# Designing an antibody Fv against the endoribonuclease YoeB

The target, bacterial YoeB: MNKLWSDRAWDDYLYWQLQDKKVVKKINELVKDIERNGLSNGIGHPEPLKYRKAWSRRIDHANRLVYNIDNGNLWIISCKGHYED

The starting Fv: VH: QVQLVQSGAEVKETGESLNISCKVSGNISTHSSISWVRQMPGNGLEWMGRIYLDDSITNYRPSFQGHVTISADKSTSTAYLQWRSLKASDTAMYYCARRVIIVLSDDGIDEFERIWGQGTMVTVSS VL: EIVMTQSPLTLPVTPGAPASISCRSSQSLFLPLGINNLDWYLQKPGQSPQLLIYLGSNRASGVPDRFSGSGSGTDFTLKISRVEAEDVGVYYCMQSFLYVDFGQGTRLEIK

Co-folded model of the target and the binder:
Amino acid sequence: MNKLWSDRAWDDYLYWQLQDKKVVKKINELVKDIERNGLSNGIGHPEPLKYRKAWSRRIDHANRLVYNIDNGNLWIISCKGHYED
Amino acid sequence: QVQLVQSGAEVKETGESLNISCKVSGNISTHSSISWVRQMPGNGLEWMGRIYLDDSITNYRPSFQGHVTISADKSTSTAYLQWRSLKASDTAMYYCARRVIIVLSDDGIDEFERIWGQGTMVTVSS
Amino acid sequence: EIVMTQSPLTLPVTPGAPASISCRSSQSLFLPLGINNLDWYLQKPGQSPQLLIYLGSNRASGVPDRFSGSGSGTDFTLKISRVEAEDVGVYYCMQSFLYVDFGQGTRLEIK
């Protein structure tokens, strides 16, 4: 499945490359798990977002991976900060 | 094919306001950002700032913050660069640019591309 | 801000000869997995900039294989194995950690 990073997600990923390599490793782990287990099942407590056609998984206390699958492509929408309804 | 189409050339006087636009055409996601880049006559490229189209958050180079405003209209996929009061030193070519990323591997980014508008020449006379 | 320094600033080249452009950053651009956050652009006369090389060494779609990028950390090189007339223009290196910084440009000329 193709993985597409939004510009926000790419900039978030670059931020973590400079700031905390453990966060990068967690993001990579979550992305691989989404590819294996799909949108709604797997590690990181997958949850649908209330007002957005997207899902979240937990990176850590403060950070979420926001993603969606659209036409067989995995979109990585953001990976820094916390989206709430 | 994604294209960035900018508004036409402007001839202005110091103190006037200006709003130039960058429309993203084609079949495109709101998951992108639009950057603005200035090129003063005979000079290199200067990144001014960006706006993320999905949440309208902006990120400015500090030297441009407060001098210009970057905004967007998601319904028309259009970004704007705005001045309240032009200076003669604002005479330049202004480009908008968008990053397009295609990732085909499990371990990282395989391909990305940045697409540029045709440029908008702004001339400011005293 | 990361200062990006290019050399030479003007590069006259005989058609068919190789060309080499250097870019140095004031901070390391190294990323894990052996990639570097360094891109190369060409601005042909009268045109918008176009991407040539991304993330240190990857050619953008449609870019001829005579263009190659190399280097790591703070020192990077763009090479053109055989310069053609259509390669005339200004070459920029660029980094995009937090802000975006361009080198001052290298003007490639046919002599």
């Amino acid at each position: 499945m193709n993985k597409l990073w939004s510009d926000r997600a790419w900039d978030d990923y670059l931020y973590w490359q400079l700031q905390d390599k453990k966060v990068v490793k967690k993001i990579n782990e979550l992305v691989k798990d989404i590819e294996r287990n799909g949108l709604s099942n797997g590690i990181g407590h997958p949850e649908p977002l209330k007002y957005r056609k997207a899902w979240s998984r937990r990176i850590d206390h403060a950070n979420r991976l926001v993603y969606n699958i659209d036409n067989g492509n995995l979109w990585i929408i953001s990976c820094k900060g916390h989206y709430e309804d | 094919q994604v294209q960035l189409v900018q508004s036409g050339a402007e001839v202005k006087e110091t103190g006037e306001s200006l709003n130039i636009s960058c429309k993203v055409s084609g079949n495109i996601s709101t998951h992108s950002s639009i950057s603005w880049v200035r090129q003063m006559p005979g000079n290199g490229l200067e990144w001014m700032g960006r706006i993320y189209l999905d949440d309208s958050i902006t990120n400015y180079r500090p030297s441009f913050q407060g001098h210009v405003t970057i905004s967007a209209d998601k319904s028309t996929s259009t970004a704007y660069l705005q001045w309240r009061s032009l200076k003669a030193s604002d005479t330049a070519m202004y480009y908008c640019a968008r990053r397009v990323i295609i990732v085909l591997s499990d371990d990282g980014i395989d391909e990305f591309e940045r697409i540029w508008g045709q440029g908008t020449m702004v001339t400011v006379s005293s | 801000e990361i200062v990006m320094t290019q050399s030479p600033l003007t590069l006259p080249v005989t058609p068919g000869a190789p060309a080499s452009i250097s870019c140095r950053s004031s901070q390391s651009l190294f990323l894990p997995l052996g990639i570097n956050n360094l891109d190369w652009y060409l601005q042909k006369p009268g045109q918008s900039p176009q991407l040539l090389i991304y993330l240190g060494s990857n050619r953008a779609s449609g870019v001829p294989d005579r263009f190659s990028g190399s280097g790591s950390g703070t020192d990077f090189t763009l090479k053109i194995s055989r310069v053609e007339a259509e390669d005339v223009g200004v070459y920029y290196c660029m980094q995009s950690f937090l802000y975006v910084d361009f080198g001052q440009g290298t003007r490639l000329e046919i002599k």

Binder residues carry the prefix HC (heavy chain) or LC (light chain), and unprefixed residues belong to the target. Numbering runs sequentially along each chain. Every structure and binding effect described here is calculated, not measured.

The site centres on YoeB's N-terminal strand and the helix after it. At the start, CDR-H3 runs along K3 and W5, while CDR-H1 reaches S6, W75 and I77. Heavy-chain side chains surround the charged D7, R8 and D11, and the light chain meets the helix farther along, at L14, Q17 and L18.

## The heavy chain around D7 and W10

Trial 1 combines HC S29→D, HC S33→Y and HC I101→E. HC S29 grazes W75, HC S33 hydrogen-bonds to D7, and HC I101 rests against W10. What happens when two acids and a large ring arrive here?

Prediction: The variant scores far below the starting Fv, which remains the working design. It has no reliable modelled placement. Crowding at D7 or charge beside the tryptophans could be responsible, but the changes cannot be separated.

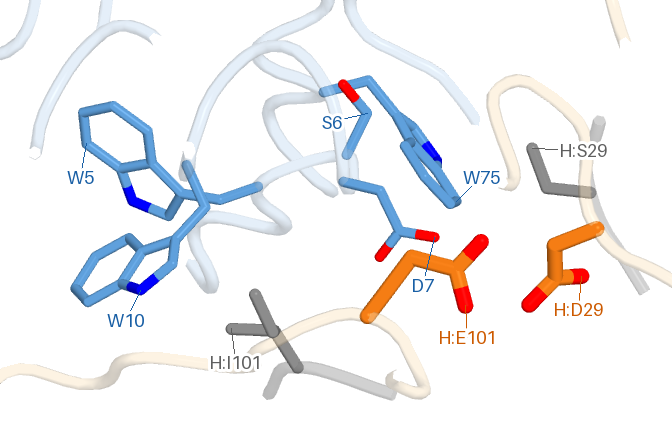
HC I101→E and HC S29→D near W5, D7, W10 and W75, with old side chains gray, new ones orange and target residues blue. These views use one predicted model apiece and draw its polar contacts as dashes; the discussion ignores those that don't recur across predictions.

Trial 2 makes HC V100→P in CDR-H3, where the valine has no lasting contact with YoeB. Does this position matter?

Prediction: The change is expected to help and is carried forward. The proline only brushes D7, but the LC F30 backbone gains a hydrogen bond to Q17, and LC P32 moves from Q17 to Y13 and V24. Proline restricts the backbone, so it may favor a loop shape that seats the Fv better.

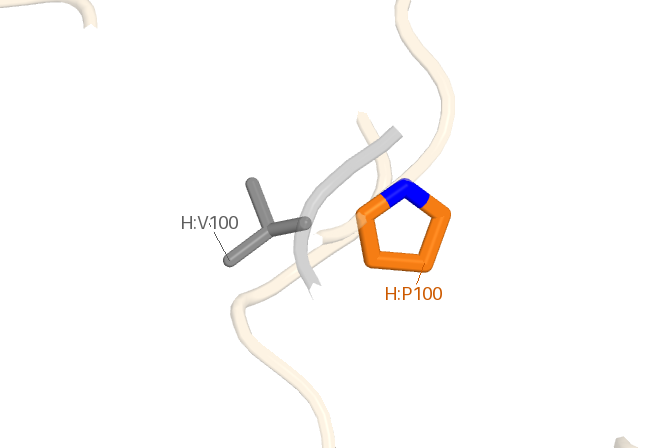
HC V100→P, with no target residue near enough to be drawn.

## CDR-L3 beside L14

Trial 3 tries LC S96→T, where the serine lightly touches L14. What does an extra methyl group do?

Prediction: Affinity is essentially unchanged in the model, and serine stays. Threonine grazes D11 and L14, while the light-chain contacts gained in trial 2 revert. It seems to fit without adding much.

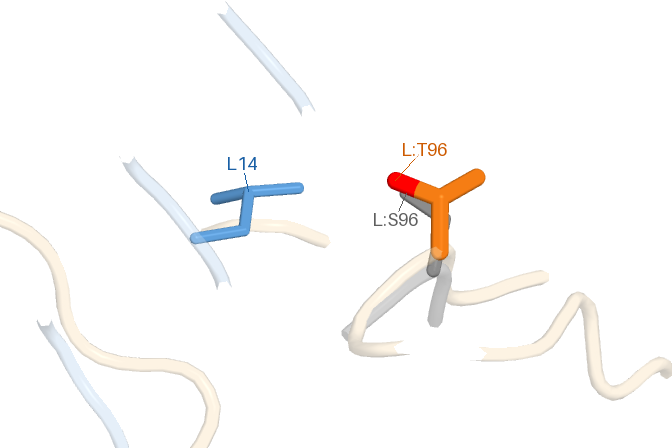
LC S96→T beside L14.

Trial 4 puts a ring on the same lightly touching residue with LC S96→F. How does a hydrophobic neighbour suit L14?

Prediction: This variant is a poorer predicted binder and is dropped. Phenylalanine does lie against L14, but LC P32 trades Y13 for Q17. Since threonine is tolerated despite a similar shift, the ring's bulk may be the problem.

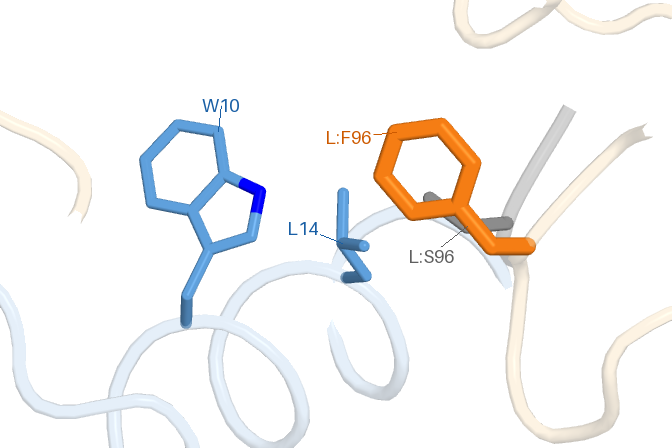
LC S96→F with W10 and L14.

## The charged patch and its surroundings

Trial 5 joins HC H31→G, HC D54→E and HC I102→L. HC H31 lies against S6 and W75, with a backbone hydrogen bond to D7. HC D54 has no regular partner, and HC I102 pairs with the W5 backbone and touches W10. How does the set fare?

Prediction: It comes out behind the working design, which is kept. HC E54 gains a salt bridge to the target's R52, and HC L102 preserves the isoleucine's contacts. HC G31 bonds to the D7 and R8 backbone but has no side chain to cover S6 and W75, a loss that may outweigh the new bridge.

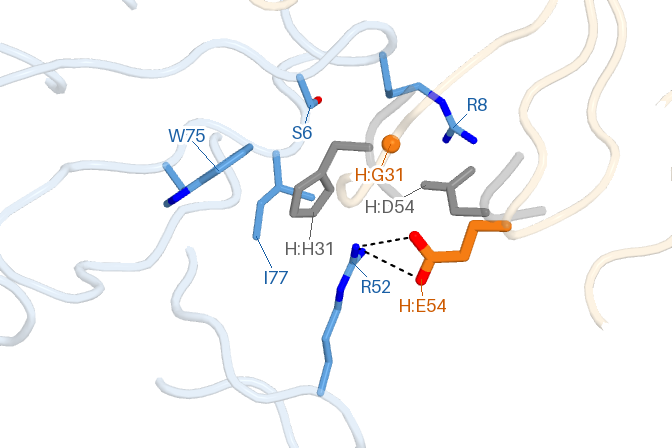
HC H31→G and HC D54→E among the target's S6, R8, R52, W75 and I77.

Trial 6 brings HC S29→V, HC Y52→H and HC I101→Y. HC S29 skims W75, and HC I101 now sits against L4 and W75. HC Y52 spans D7, R8 and D11, hydrogen-bonding to D11. Can other side chains do these jobs?

Prediction: Predicted affinity is much lower, and none of the changes stays. HC H52 and HC Y101 keep their predecessors' partners, HC V29 loses touch with W75, and the light-chain gains of trial 2 disappear. The contacts do not explain so large a drop.

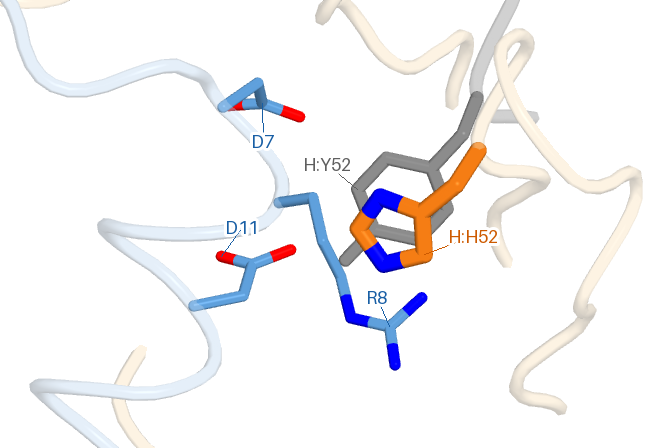
HC Y52→H facing D7, R8 and D11.

Trial 7 tests HC H31→S, HC Y52→R and LC F97→Y. HC H31 covers S6 and W75, HC Y52 spans the charged patch, and LC F97 meets L14, Q17 and L18. What follows when an arginine faces the patch?

Prediction: The set is expected to hurt greatly and is discarded. The model finds no dependable arrangement for the complex. Arginine might suit D7 and D11 yet repel R8, though either companion change could also contribute.

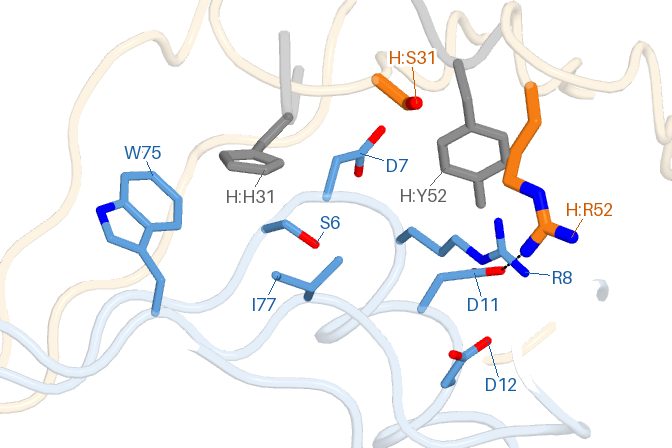
HC Y52→R and HC H31→S near S6, D7, R8, D11 and W75.

Trial 8 groups HC I101→H, HC E111→G and LC P32→L. HC I101 contacts L4 and W75, HC E111 has no stable partner, and LC P32 touches Y13 and V24. Where does this leave the design?

Prediction: It scores level with the working design and is not adopted. HC H101 keeps the same neighbours, and HC G111 stays out of contact. LC L32 reaches Q17, K21, V24 and K25, but LC L31 leaves W10, LC N37 leaves L14, and HC V103 leaves L4. Gains and losses plausibly cancel.

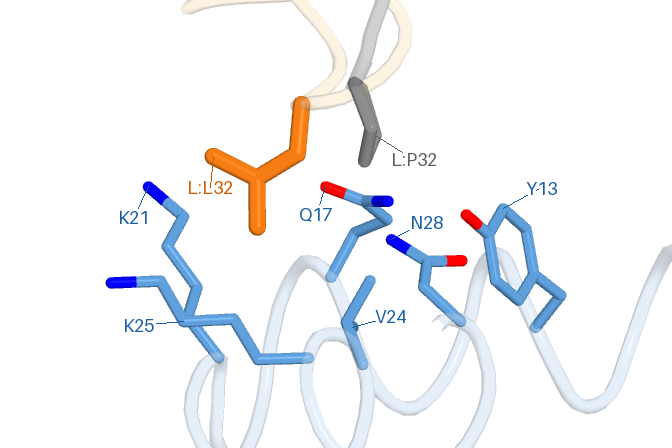
LC P32→L amid Y13, Q17, K21, V24 and K25.

Trial 9 makes only HC D55→S, replacing an aspartate that forms a salt bridge with R8. Will a neutral polar group serve?

Prediction: The serine variant is a poorer predicted binder, so aspartate remains. Serine makes only faint contact with R8. The light chain also shifts, but it does so in the neutral trial 3 too, leaving the lost charge pair as the likely cause.

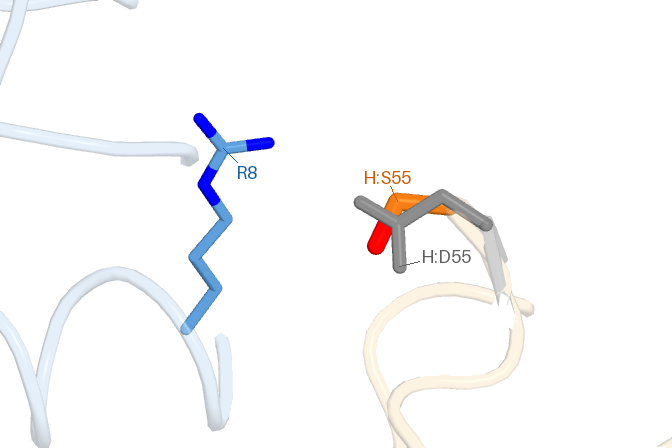
HC D55→S next to R8.

## The strand edge and the helix face

Trial 10 combines HC R99→V, HC L104→I and LC L31→G. HC R99 touches D7 and forms a salt bridge with D11. HC L104 pairs with the K3 backbone and lies against K3 and W5, while LC L31 covers W10, L14 and Q17. What is the net effect?

Prediction: The variant comes out ahead and becomes the working design. HC V99 keeps D7 without the bridge, HC I104 keeps K3 but leaves W5, and LC G31 just grazes Q17. Meanwhile LC P32 gains L14 and Q17, and LC L33 gains Y13. Glycine may let CDR-L1 settle closer to the helix, although no change is tested alone.

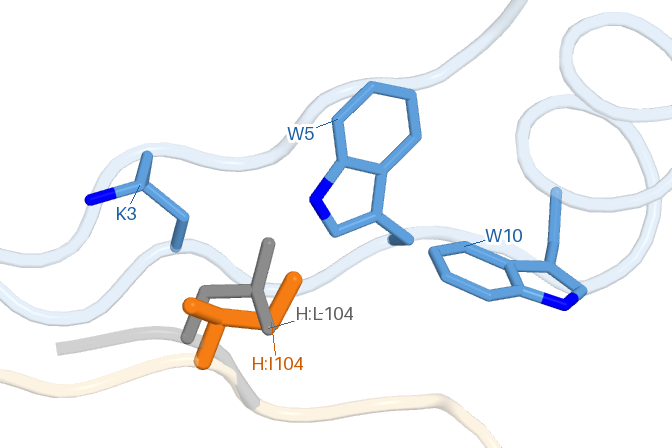
HC L104→I alongside K3, W5 and W10.

Trial 11 applies HC V103→I, HC S105→D and LC F97→W. HC V103 touches L4, HC S105 brushes N2, and LC F97 lies over L14, Q17 and L18. How do larger side chains fit?

Prediction: They score far below the working design and are left behind. Each keeps its partners, while HC I104 gains W10 and LC P32 loses V24. Tryptophan may be too bulky here, but the contacts give no clear explanation.

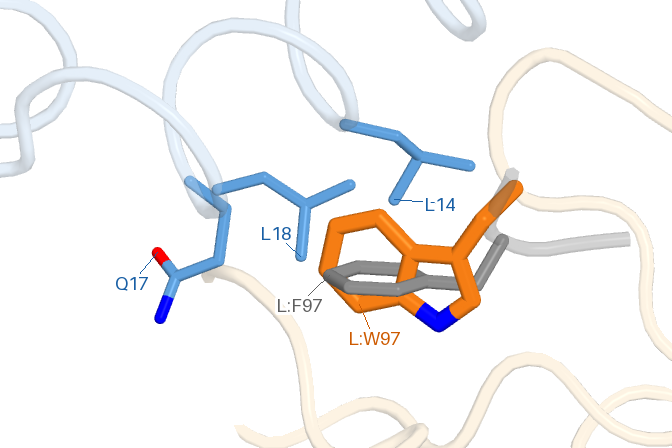
LC F97→W against L14, Q17 and L18.

Trial 12 makes LC F30→L, LC N37→S and LC F97→I. LC F30 skims Q17, LC N37 hydrogen-bonds to W10 and touches L14, and LC F97 covers L14, Q17 and L18. How do smaller side chains fit?

Prediction: Predicted affinity is higher, and all three changes join the working design. LC L30 still skims Q17, LC S37 gives up the hydrogen bond, and LC I97 contacts just L14 and L18. HC I104 also gains W10. An aliphatic side chain may nest better against the leucines, though the credit belongs to the set.

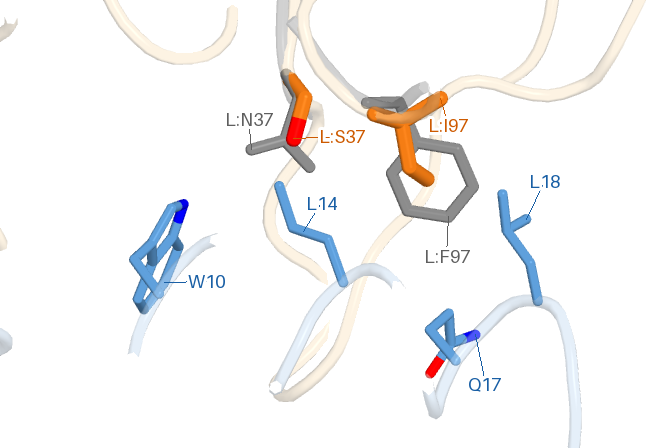
LC F97→I and LC N37→S near W10, L14, Q17 and L18.

Trial 13 makes LC I97→Y alone, where isoleucine rests on L14 and L18. What does a ring with a hydroxyl offer?

Prediction: The change is expected to hurt, so isoleucine stays. Tyrosine adds contact with Q17, but LC L98 loses L18. The ring probably displaces its neighbour, consistent with the poor showing of the earlier sets containing tyrosine or tryptophan here.

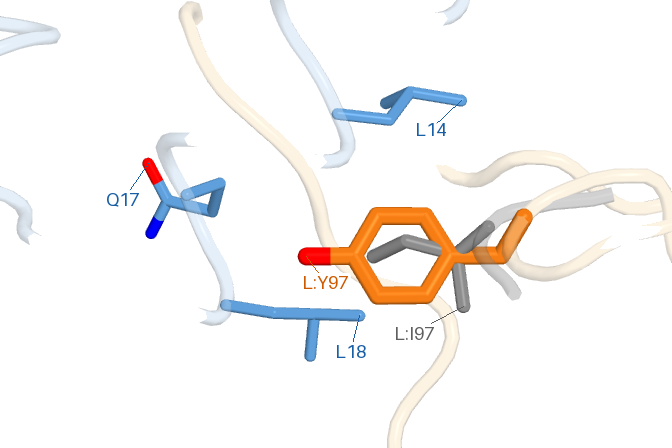
LC I97→Y beside L14, Q17 and L18.

Trial 14 introduces HC S32→R, LC G31→Q and LC S96→E. The old residues touch the target only lightly: HC S32 at D7, LC G31 at L14 and Q17, and LC S96 at L14. What do long polar side chains make of these positions?

Prediction: The variant falls far behind and is not kept. No convincing complex emerges. The positions may lack room, and a charge beside L14 could be costly, but neither idea is isolated.

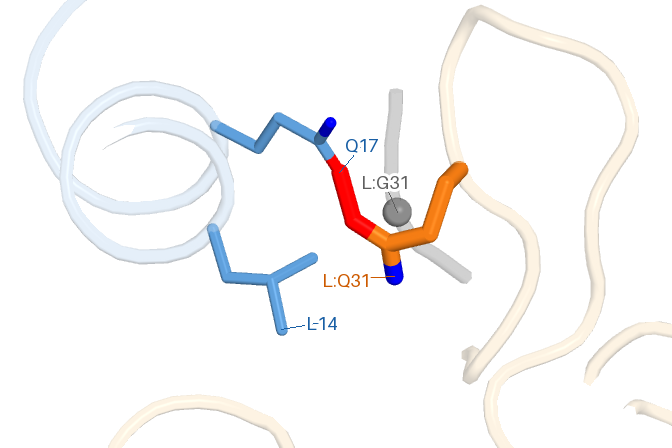
LC G31→Q near L14 and Q17.

Trial 15 combines HC Y52→W, HC F112→I and LC G31→Y. HC Y52 spans D7, R8 and D11, HC F112 lies against L4, and LC G31 grazes L14 and Q17. What comes of redistributing the aromatic rings?

Prediction: This is a much poorer predicted binder, and the working design stands. HC W52 hydrogen-bonds to D7 but loses D11, HC I112 only brushes L4, and LC Y31 meets L14. HC H31 also loses its backbone bond to D7, so a disturbed fit around the charged patch may contribute.

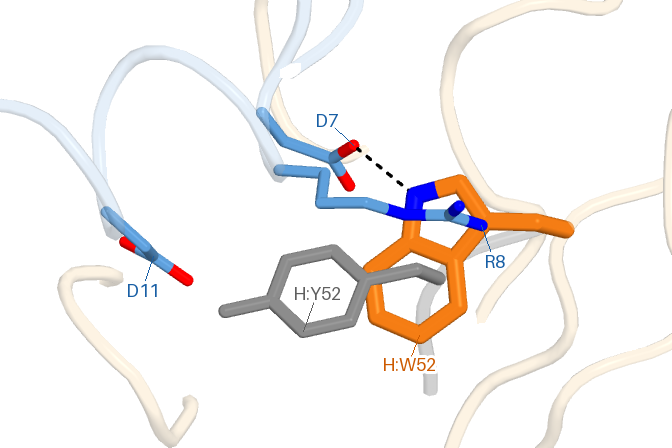
HC Y52→W at D7, R8 and D11.

## The interface as a whole

The best design comes from trial 12. It has a confidently modelled interface and is predicted to bind far better than the start. It carries HC R99→V, HC V100→P, HC L104→I, LC F30→L, LC L31→G, LC N37→S and LC F97→I.

Its sequence: VH: QVQLVQSGAEVKETGESLNISCKVSGNISTHSSISWVRQMPGNGLEWMGRIYLDDSITNYRPSFQGHVTISADKSTSTAYLQWRSLKASDTAMYYCARVPIIVISDDGIDEFERIWGQGTMVTVSS VL: EIVMTQSPLTLPVTPGAPASISCRSSQSLLGPLGINSLDWYLQKPGQSPQLLIYLGSNRASGVPDRFSGSGSGTDFTLKISRVEAEDVGVYYCMQSILYVDFGQGTRLEIK

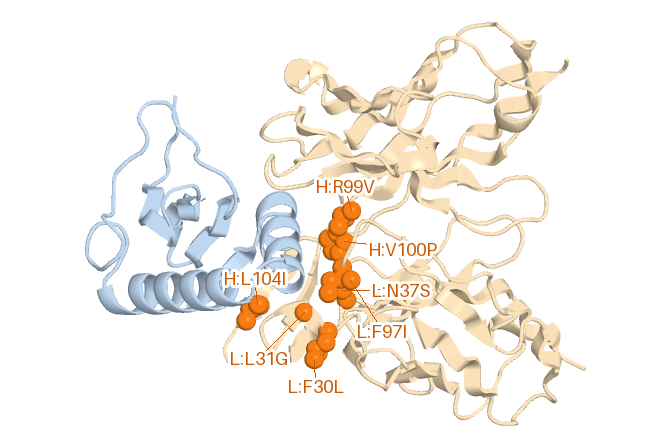
The final complex, with YoeB pale blue, the Fv pale orange and side chains that differ from the start as orange spheres.

At the charged patch, the predictions favor an acid at HC 55 for R8, with HC S33 bonding to D7 and HC R50 and HC Y52 holding D11. HC H31 covers S6, W75 and I77. Every set replacing HC Y52 or HC H31 fares worse, though always with other changes present. The salt bridge from HC 99 appears dispensable.

Along the strand, they favor a hydrophobic CDR-H3 with proline at HC 100. HC I102 and HC I104 pair with the W5 and K3 backbone and cover W10, while HC V103 and HC F112 meet L4.

On the helix, they favor compact side chains: glycine at LC 31 so that LC P32 and LC L33 may approach Y13, serine or threonine at LC 96, and aliphatic LC I97 and LC L98 against the leucines. They argue against large rings at LC 96 and LC 97 and, less certainly, against long or charged side chains in place of small ones near D7 and L14.